Designing a nanobody against a frog acyl-CoA-binding protein-like target

The target is an acyl-CoA-binding protein-like chain from Eleutherodactylus coqui.

Target sequence: MAEAAFQRAKELVRQLRCKPSDVVEVEFNALVKQAHLGNVNTKRPPLRELLARLEWDAWKRLEGTSQSDAMIRCINMAEELRLKDCKP

Starting nanobody: EVQLVESGGGLVQPGGSLRLSCAASGRTSDIKTVGWFRQAPGKGRELVASILKIYGRTYYPDSVEGRFTISRDNAKRMVYLQMNSLRAEDTAVYYCAADTGRIGGPPNDYWGQGTQVTVSS

Here is the predicted structure of the unmutated complex.
Amino acid sequence: MAEAAFQRAKELVRQLRCKPSDVVEVEFNALVKQAHLGNVNTKRPPLRELLARLEWDAWKRLEGTSQSDAMIRCINMAEELRLKDCKP
Amino acid sequence: EVQLVESGGGLVQPGGSLRLSCAASGRTSDIKTVGWFRQAPGKGRELVASILKIYGRTYYPDSVEGRFTISRDNAKRMVYLQMNSLRAEDTAVYYCAADTGRIGGPPNDYWGQGTQVTVSS
Repeated sequence: MAEAAFQRAKELVRQLRCKPSDVVEVEFNALVKQAHLGNVNTKRPPLRELLARLEWDAWKRLEGTSQSDAMIRCINMAEELRLKDCKP
Repeated sequence: EVQLVESGGGLVQPGGSLRLSCAASGRTSDIKTVGWFRQAPGKGRELVASILKIYGRTYYPDSVEGRFTISRDNAKRMVYLQMNSLRAEDTAVYYCAADTGRIGGPPNDYWGQGTQVTVSS
């Protein structure tokens, strides 16, 4: 069932030995939000909040992705990250 | 975790320039943004520049736009604030701060000790 695998994927990413790149983290976190909350439902943060805006924009780009599709993308991404964790 | 140390403050005449440096150490890969804040006597802290590590996007409030420039040197783990056309109202202690984007944590979760900038004749 995709839900159980999705929960394992979130935990797997939290437990990686080597931190993924910032771009990858932003993308993964946006997929998690889409899977949990669906489409973006907050206002875009103000210009001074550079990080919050970056994260919001990533979530906004997923608008229209179903929760189940977002879960599957998280599962696939987590597995890719697991296989590449700390590779030389 | 992350340590930040500011340097480059000092006394300068109106119209002059200073360049502040922020040296980062520790787990610097965790940093998502670096900002410069200032605090004048009797006032609250004010953001004067910030830079997003991804894509290098920057922000300045109107009070310093065109006069201050934030920049970053990844290889040296340094962030700089170039301050031009300085005015008496720019007198303050300047702090660099880092935001690691920790879930549930405060924005700007690491701070330096500050460096004094004084603009006076």

The mostly helical site pairs a hydrophobic patch (Leu50, Leu51, Leu54) with acidic Asp22 and Glu25. Every structure and outcome here is computed, and none comes from measurement.

Numbering is sequential along each chain, not an antibody scheme. Replacements are always in the binder, and residues with three-letter names are the target's unless marked otherwise.

1. Q: What follows from changing isoleucine 31 to threonine, leucine 52 to tyrosine and tyrosine 59 to phenylalanine? The isoleucine grazes Asp22, the leucine covers the patch, and the tyrosine meets Leu47, Arg48 and Leu50.

A: Predicted binding is weaker than at the start, with no reliable pose. Tyrosine may be too bulky at 52, though its effect is not isolated.

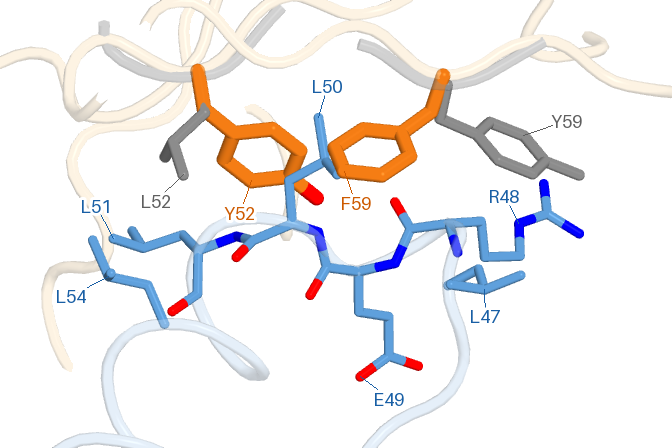
Leucine 52 to tyrosine and tyrosine 59 to phenylalanine are overlaid near Leu47 and Leu50, with old side chains gray, new ones orange and target residues blue. In every panel, a dashed line is a polar contact in that particular model; the text goes by what most predictions agree on, which may be fewer bonds.

2. Q: What about leucine 52 to isoleucine, on the patch, with lysine 53 to glycine, where lysine forms a salt bridge to Asp22?

A: The modelled interface deteriorates, and placement is uncertain. Glycine cannot form that bridge and may loosen the CDR2 loop.

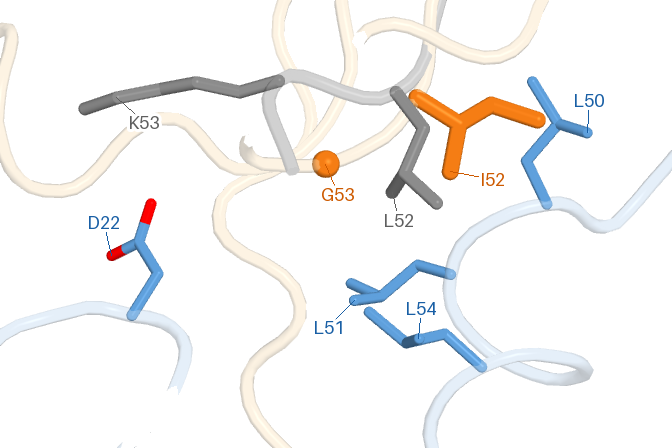
Leucine 52 to isoleucine and lysine 53 to glycine are overlaid near Asp22 and Leu51.

3. Q: How do serine 50 to proline and tyrosine 55 to lysine fare? The serine brushes Arg48 and Leu50, while the tyrosine rests on Leu54.

A: The pair is computed to be unfavorable, leaving no dependable pose. Proline may distort the strand, and lysine probably covers Leu54 less well than a ring.

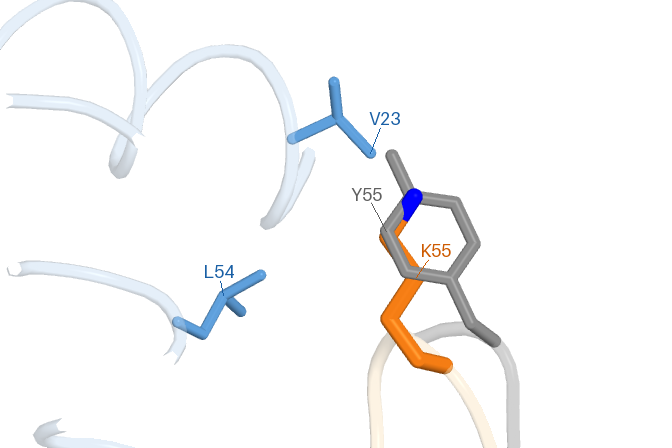
Tyrosine 55 to lysine is overlaid beside Val23 and Leu54.

4. Q: What comes of tyrosine 55 to phenylalanine, arginine 57 to glutamine and glycine 101 to arginine? The originals respectively touch Leu54, lie near like-charged Arg44 and graze Leu51.

A: The modelled interface improves greatly, making this the current lead. Phenylalanine keeps Leu54, glutamine meets Leu50, and arginine lies against Leu51 while bridging to Glu55. Binder Ile103 gains Glu25, Val26 and Asn29. Better charge matching and wider packing may both contribute.

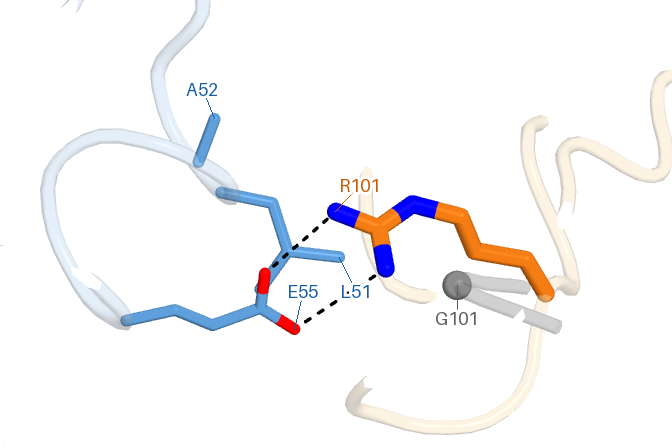
Glycine 101 to arginine appears with Leu51 and Glu55.

5. Q: What about isoleucine 54 to leucine and glycine 104 to threonine? The isoleucine contacts Asp22 and Leu54, and the glycine backbone hydrogen-bonds to Glu55.

A: These are predicted to destabilize the complex. Leucine adds Val23, but threonine loses the bond and only brushes Arg14, while binder Ile103 leaves Val26 and Glu55. The CDR3 loop may depend on glycine's flexibility.

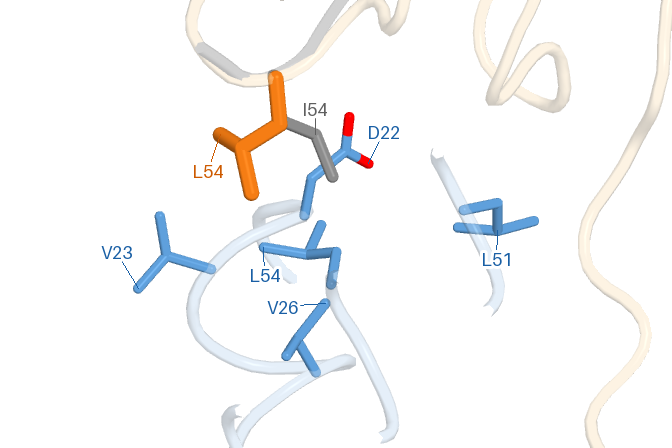
Isoleucine 54 to leucine appears with Asp22, Val23 and Leu54.

6. Q: How does leucine 52 to tyrosine fare alongside glutamine 57 to leucine? Both originals touch Leu50, and the leucine also reaches Leu51 and Leu54.

A: Predicted binding is much weaker, with no trustworthy pose. As in design 1, tyrosine may crowd the patch.

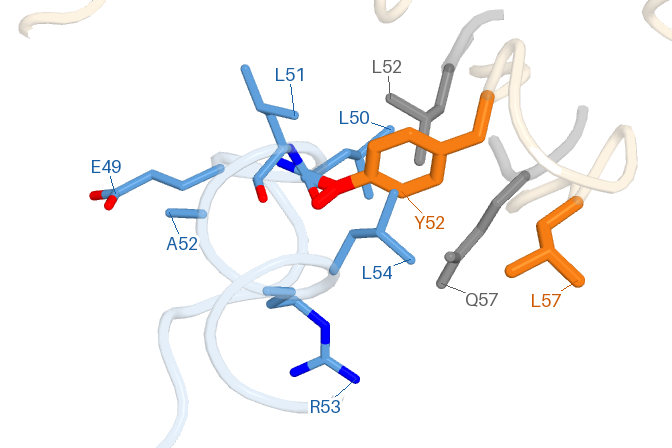
Leucine 52 to tyrosine and glutamine 57 to leucine appear near Leu50 and Leu54.

7. Q: What do threonine 33 to glutamate and threonine 58 to isoleucine do? The threonines only skim Leu51 and Leu50, respectively.

A: They are predicted to stabilize the complex and are carried forward. Glutamate settles against Leu50, which isoleucine merely skims. Binder Gln57 loses Leu50 and binder Arg101 its salt bridge, so the contacts do not readily explain the gain.

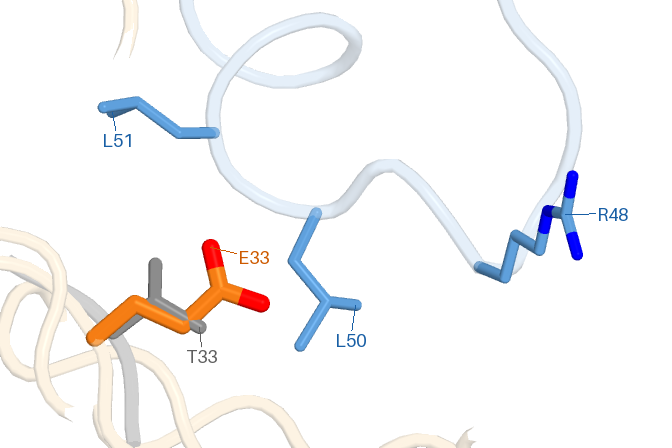
Threonine 33 to glutamate appears with Arg48, Leu50 and Leu51.

8. Q: What follows from aspartate 30 to threonine and lysine 53 to arginine? The aspartate grazes Lys19, and the lysine pairs with Asp22.

A: The modelled interface deteriorates. Arginine keeps the bridge, threonine makes no lasting contact, and binder Gln57 replaces binder Glu33 on Leu50. Removing a negative charge near Lys19 may be the cost.

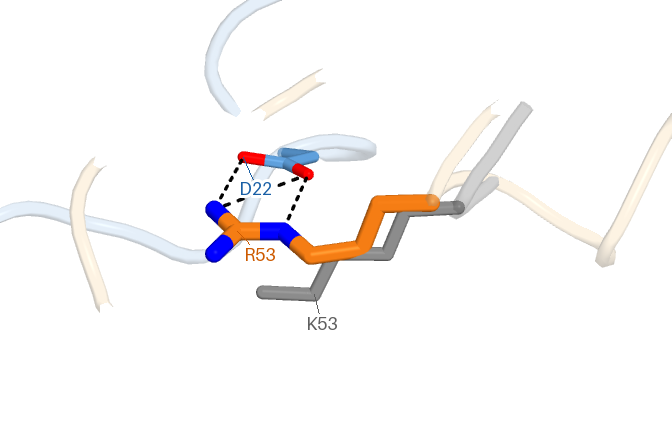
Lysine 53 to arginine appears beside Asp22.

9. Q: What about leucine 52 to glutamine, lysine 53 to tyrosine and isoleucine 54 to leucine? Together, the originals engage the patch and Asp22.

A: The combination is computed to be highly unfavorable and cannot be placed reliably. Putting a polar group on the patch while removing a salt bridge is a plausible cause.

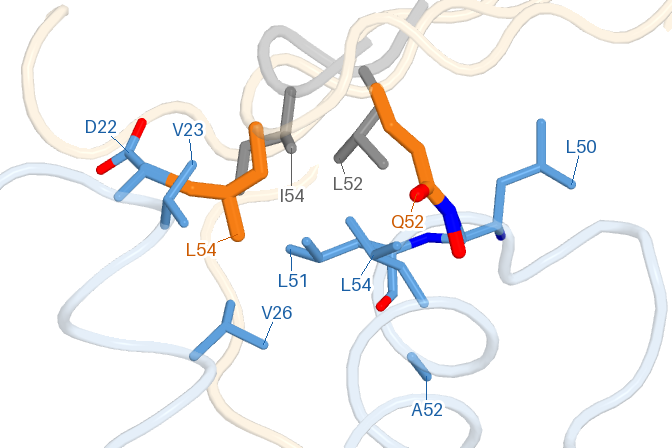
Leucine 52 to glutamine and isoleucine 54 to leucine appear near Asp22 and Leu51.

10. Q: How do isoleucine 54 to lysine and isoleucine 103 to histidine fare? The first isoleucine touches Asp22 and Leu54, the second Glu25, Val26, Asn29, Leu51 and Glu55.

A: Predicted binding is far weaker, and the pose is uncertain. Histidine may be too polar for such an enclosed position, though lysine could also be responsible.

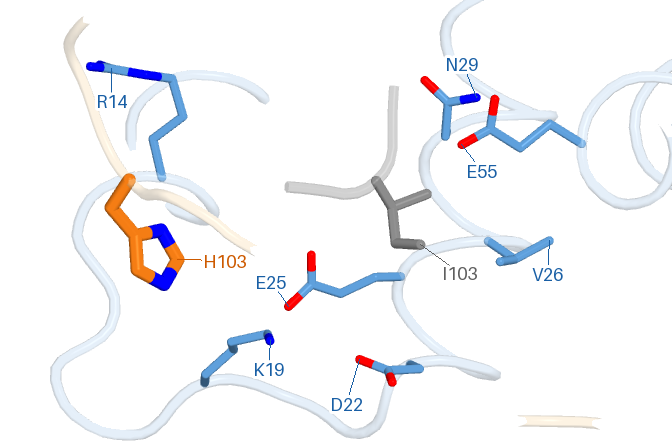
Isoleucine 103 to histidine is overlaid near Glu25, Val26 and Asn29.

11. Q: Starting from those same contacts, what about isoleucine 54 to glutamate and isoleucine 103 to phenylalanine?

A: Predicted binding is stronger, and this becomes the current lead. Glutamate hydrogen-bonds to the Asp22 backbone despite their like charges. Phenylalanine retains its predecessor's contacts, adding Asp22, Leu54 and a backbone hydrogen bond to Glu25. Binder Lys32 regains a salt bridge to Glu25, while binder Lys53 loses steady contact. The ring probably fills the space between the helices better.

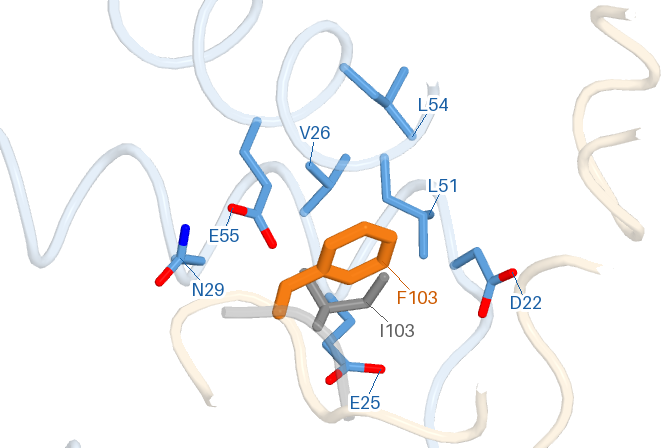
Isoleucine 103 to phenylalanine appears among Glu25, Val26, Leu51 and Leu54.

12. Q: What comes of isoleucine 31 to valine and glycine 104 to tyrosine? The isoleucine brushes Asp22, and the glycine backbone bonds to Glu55.

A: The pair is computed to be unfavorable. Valine still brushes Asp22. Tyrosine reaches Lys10, Arg14, Phe28 and Val32, but the Glu55 hydrogen bond disappears, and binder Glu33 and binder Asp99 leave Leu51. New outlying contacts seem to come at the expense of central ones.

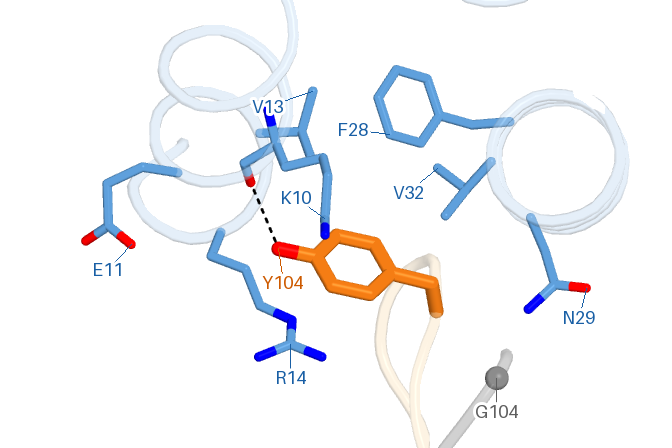
Glycine 104 to tyrosine appears with Lys10, Arg14 and Phe28.

13. Q: What do glutamate 33 to leucine and lysine 53 to arginine do? The glutamate touches Leu51, while the lysine has no regular partner.

A: Predicted binding is essentially unchanged, so the current lead stays. Leucine covers Leu50 and Leu51, and arginine bridges to Asp22. The contacts do not explain why no gain follows.

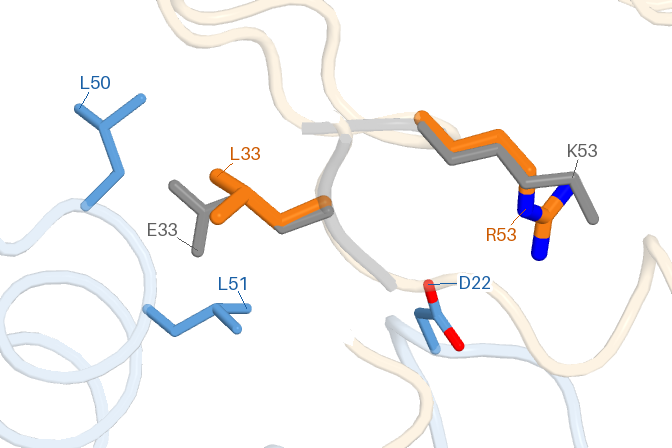
Glutamate 33 to leucine and lysine 53 to arginine appear with Asp22, Leu50 and Leu51.

14. Q: What about lysine 53 to arginine, glycine 104 to tyrosine and asparagine 108 to serine? Only the glycine has a steady partner, Glu55.

A: The modelled interface deteriorates sharply, without a credible pose. Losing glycine is again a suspect, as in designs 5 and 12.

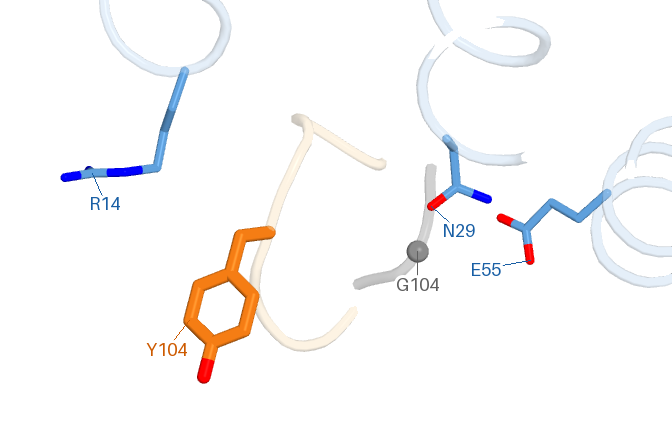
Glycine 104 to tyrosine is overlaid near Arg14, Asn29 and Glu55.

15. Q: How do phenylalanine 55 to tyrosine and isoleucine 58 to tryptophan fare? The phenylalanine lies against Asp22, Val23 and Leu54, and the isoleucine skims Leu50.

A: They are predicted to destabilize the complex severely. Both positions keep their contacts, but binder Phe103 loses its backbone bond to Glu25. Added bulk may shift the binder, although the contacts hardly explain so large a loss.

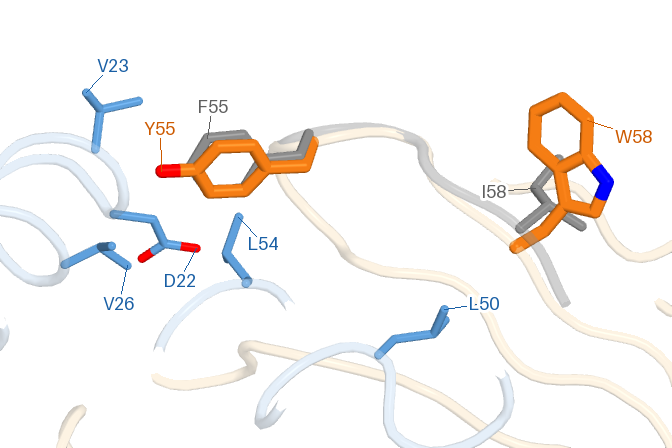
Phenylalanine 55 to tyrosine and isoleucine 58 to tryptophan appear with Val23, Leu50 and Leu54.

16. Q: What follows from reverting glutamate 54 to isoleucine and isoleucine 58 to threonine? The glutamate bonds to the Asp22 backbone, and position 58 grazes Leu50.

A: Predicted binding is weaker. The restored isoleucine touches Asp22, Val23 and Leu54, and binder Lys53 regains its bridge, but the hydrogen bond goes and binder Phe55 leaves Asp22. That bond may matter, though the replacement at 58 could contribute.

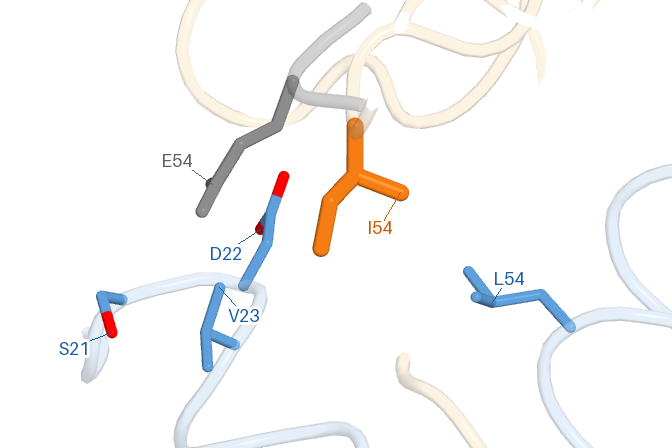
Glutamate 54 to isoleucine appears with Asp22, Val23 and Leu54.

Design 11 is the best overall, with predicted binding far stronger than at the start and a confidently modelled interface. It combines the replacements from designs 4, 7 and 11.

Final nanobody: EVQLVESGGGLVQPGGSLRLSCAASGRTSDIKEVGWFRQAPGKGRELVASILKEFGQIYYPDSVEGRFTISRDNAKRMVYLQMNSLRAEDTAVYYCAADTRRFGGPPNDYWGQGTQVTVSS

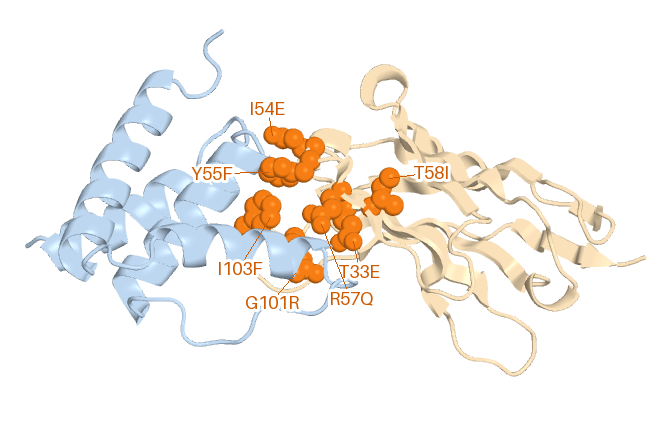
The final complex shows the target in pale blue and the binder in pale orange, with replaced side chains as orange spheres.

The predictions favor a binder that covers the leucine patch and its surroundings with leucine at 52, phenylalanine at 55 and tyrosine at 59, and spans the helices with phenylalanine at 103. Around these, they favor lysine at 32 for Glu25, glutamate at 54 for the Asp22 backbone, glutamine at 57 on Leu50, arginine at 101 on Leu51 and glycine at 104 for Glu55. Glutamate at 33 and isoleucine at 58 help as a pair, for unclear reasons.

They disfavor replacing the binder's Leu52 or Gly104, histidine at 103 together with lysine at 54, and tyrosine at 55 together with tryptophan at 58. Extra contacts alone do not ensure a gain, and because every design changes several residues, each single-position preference remains an inference.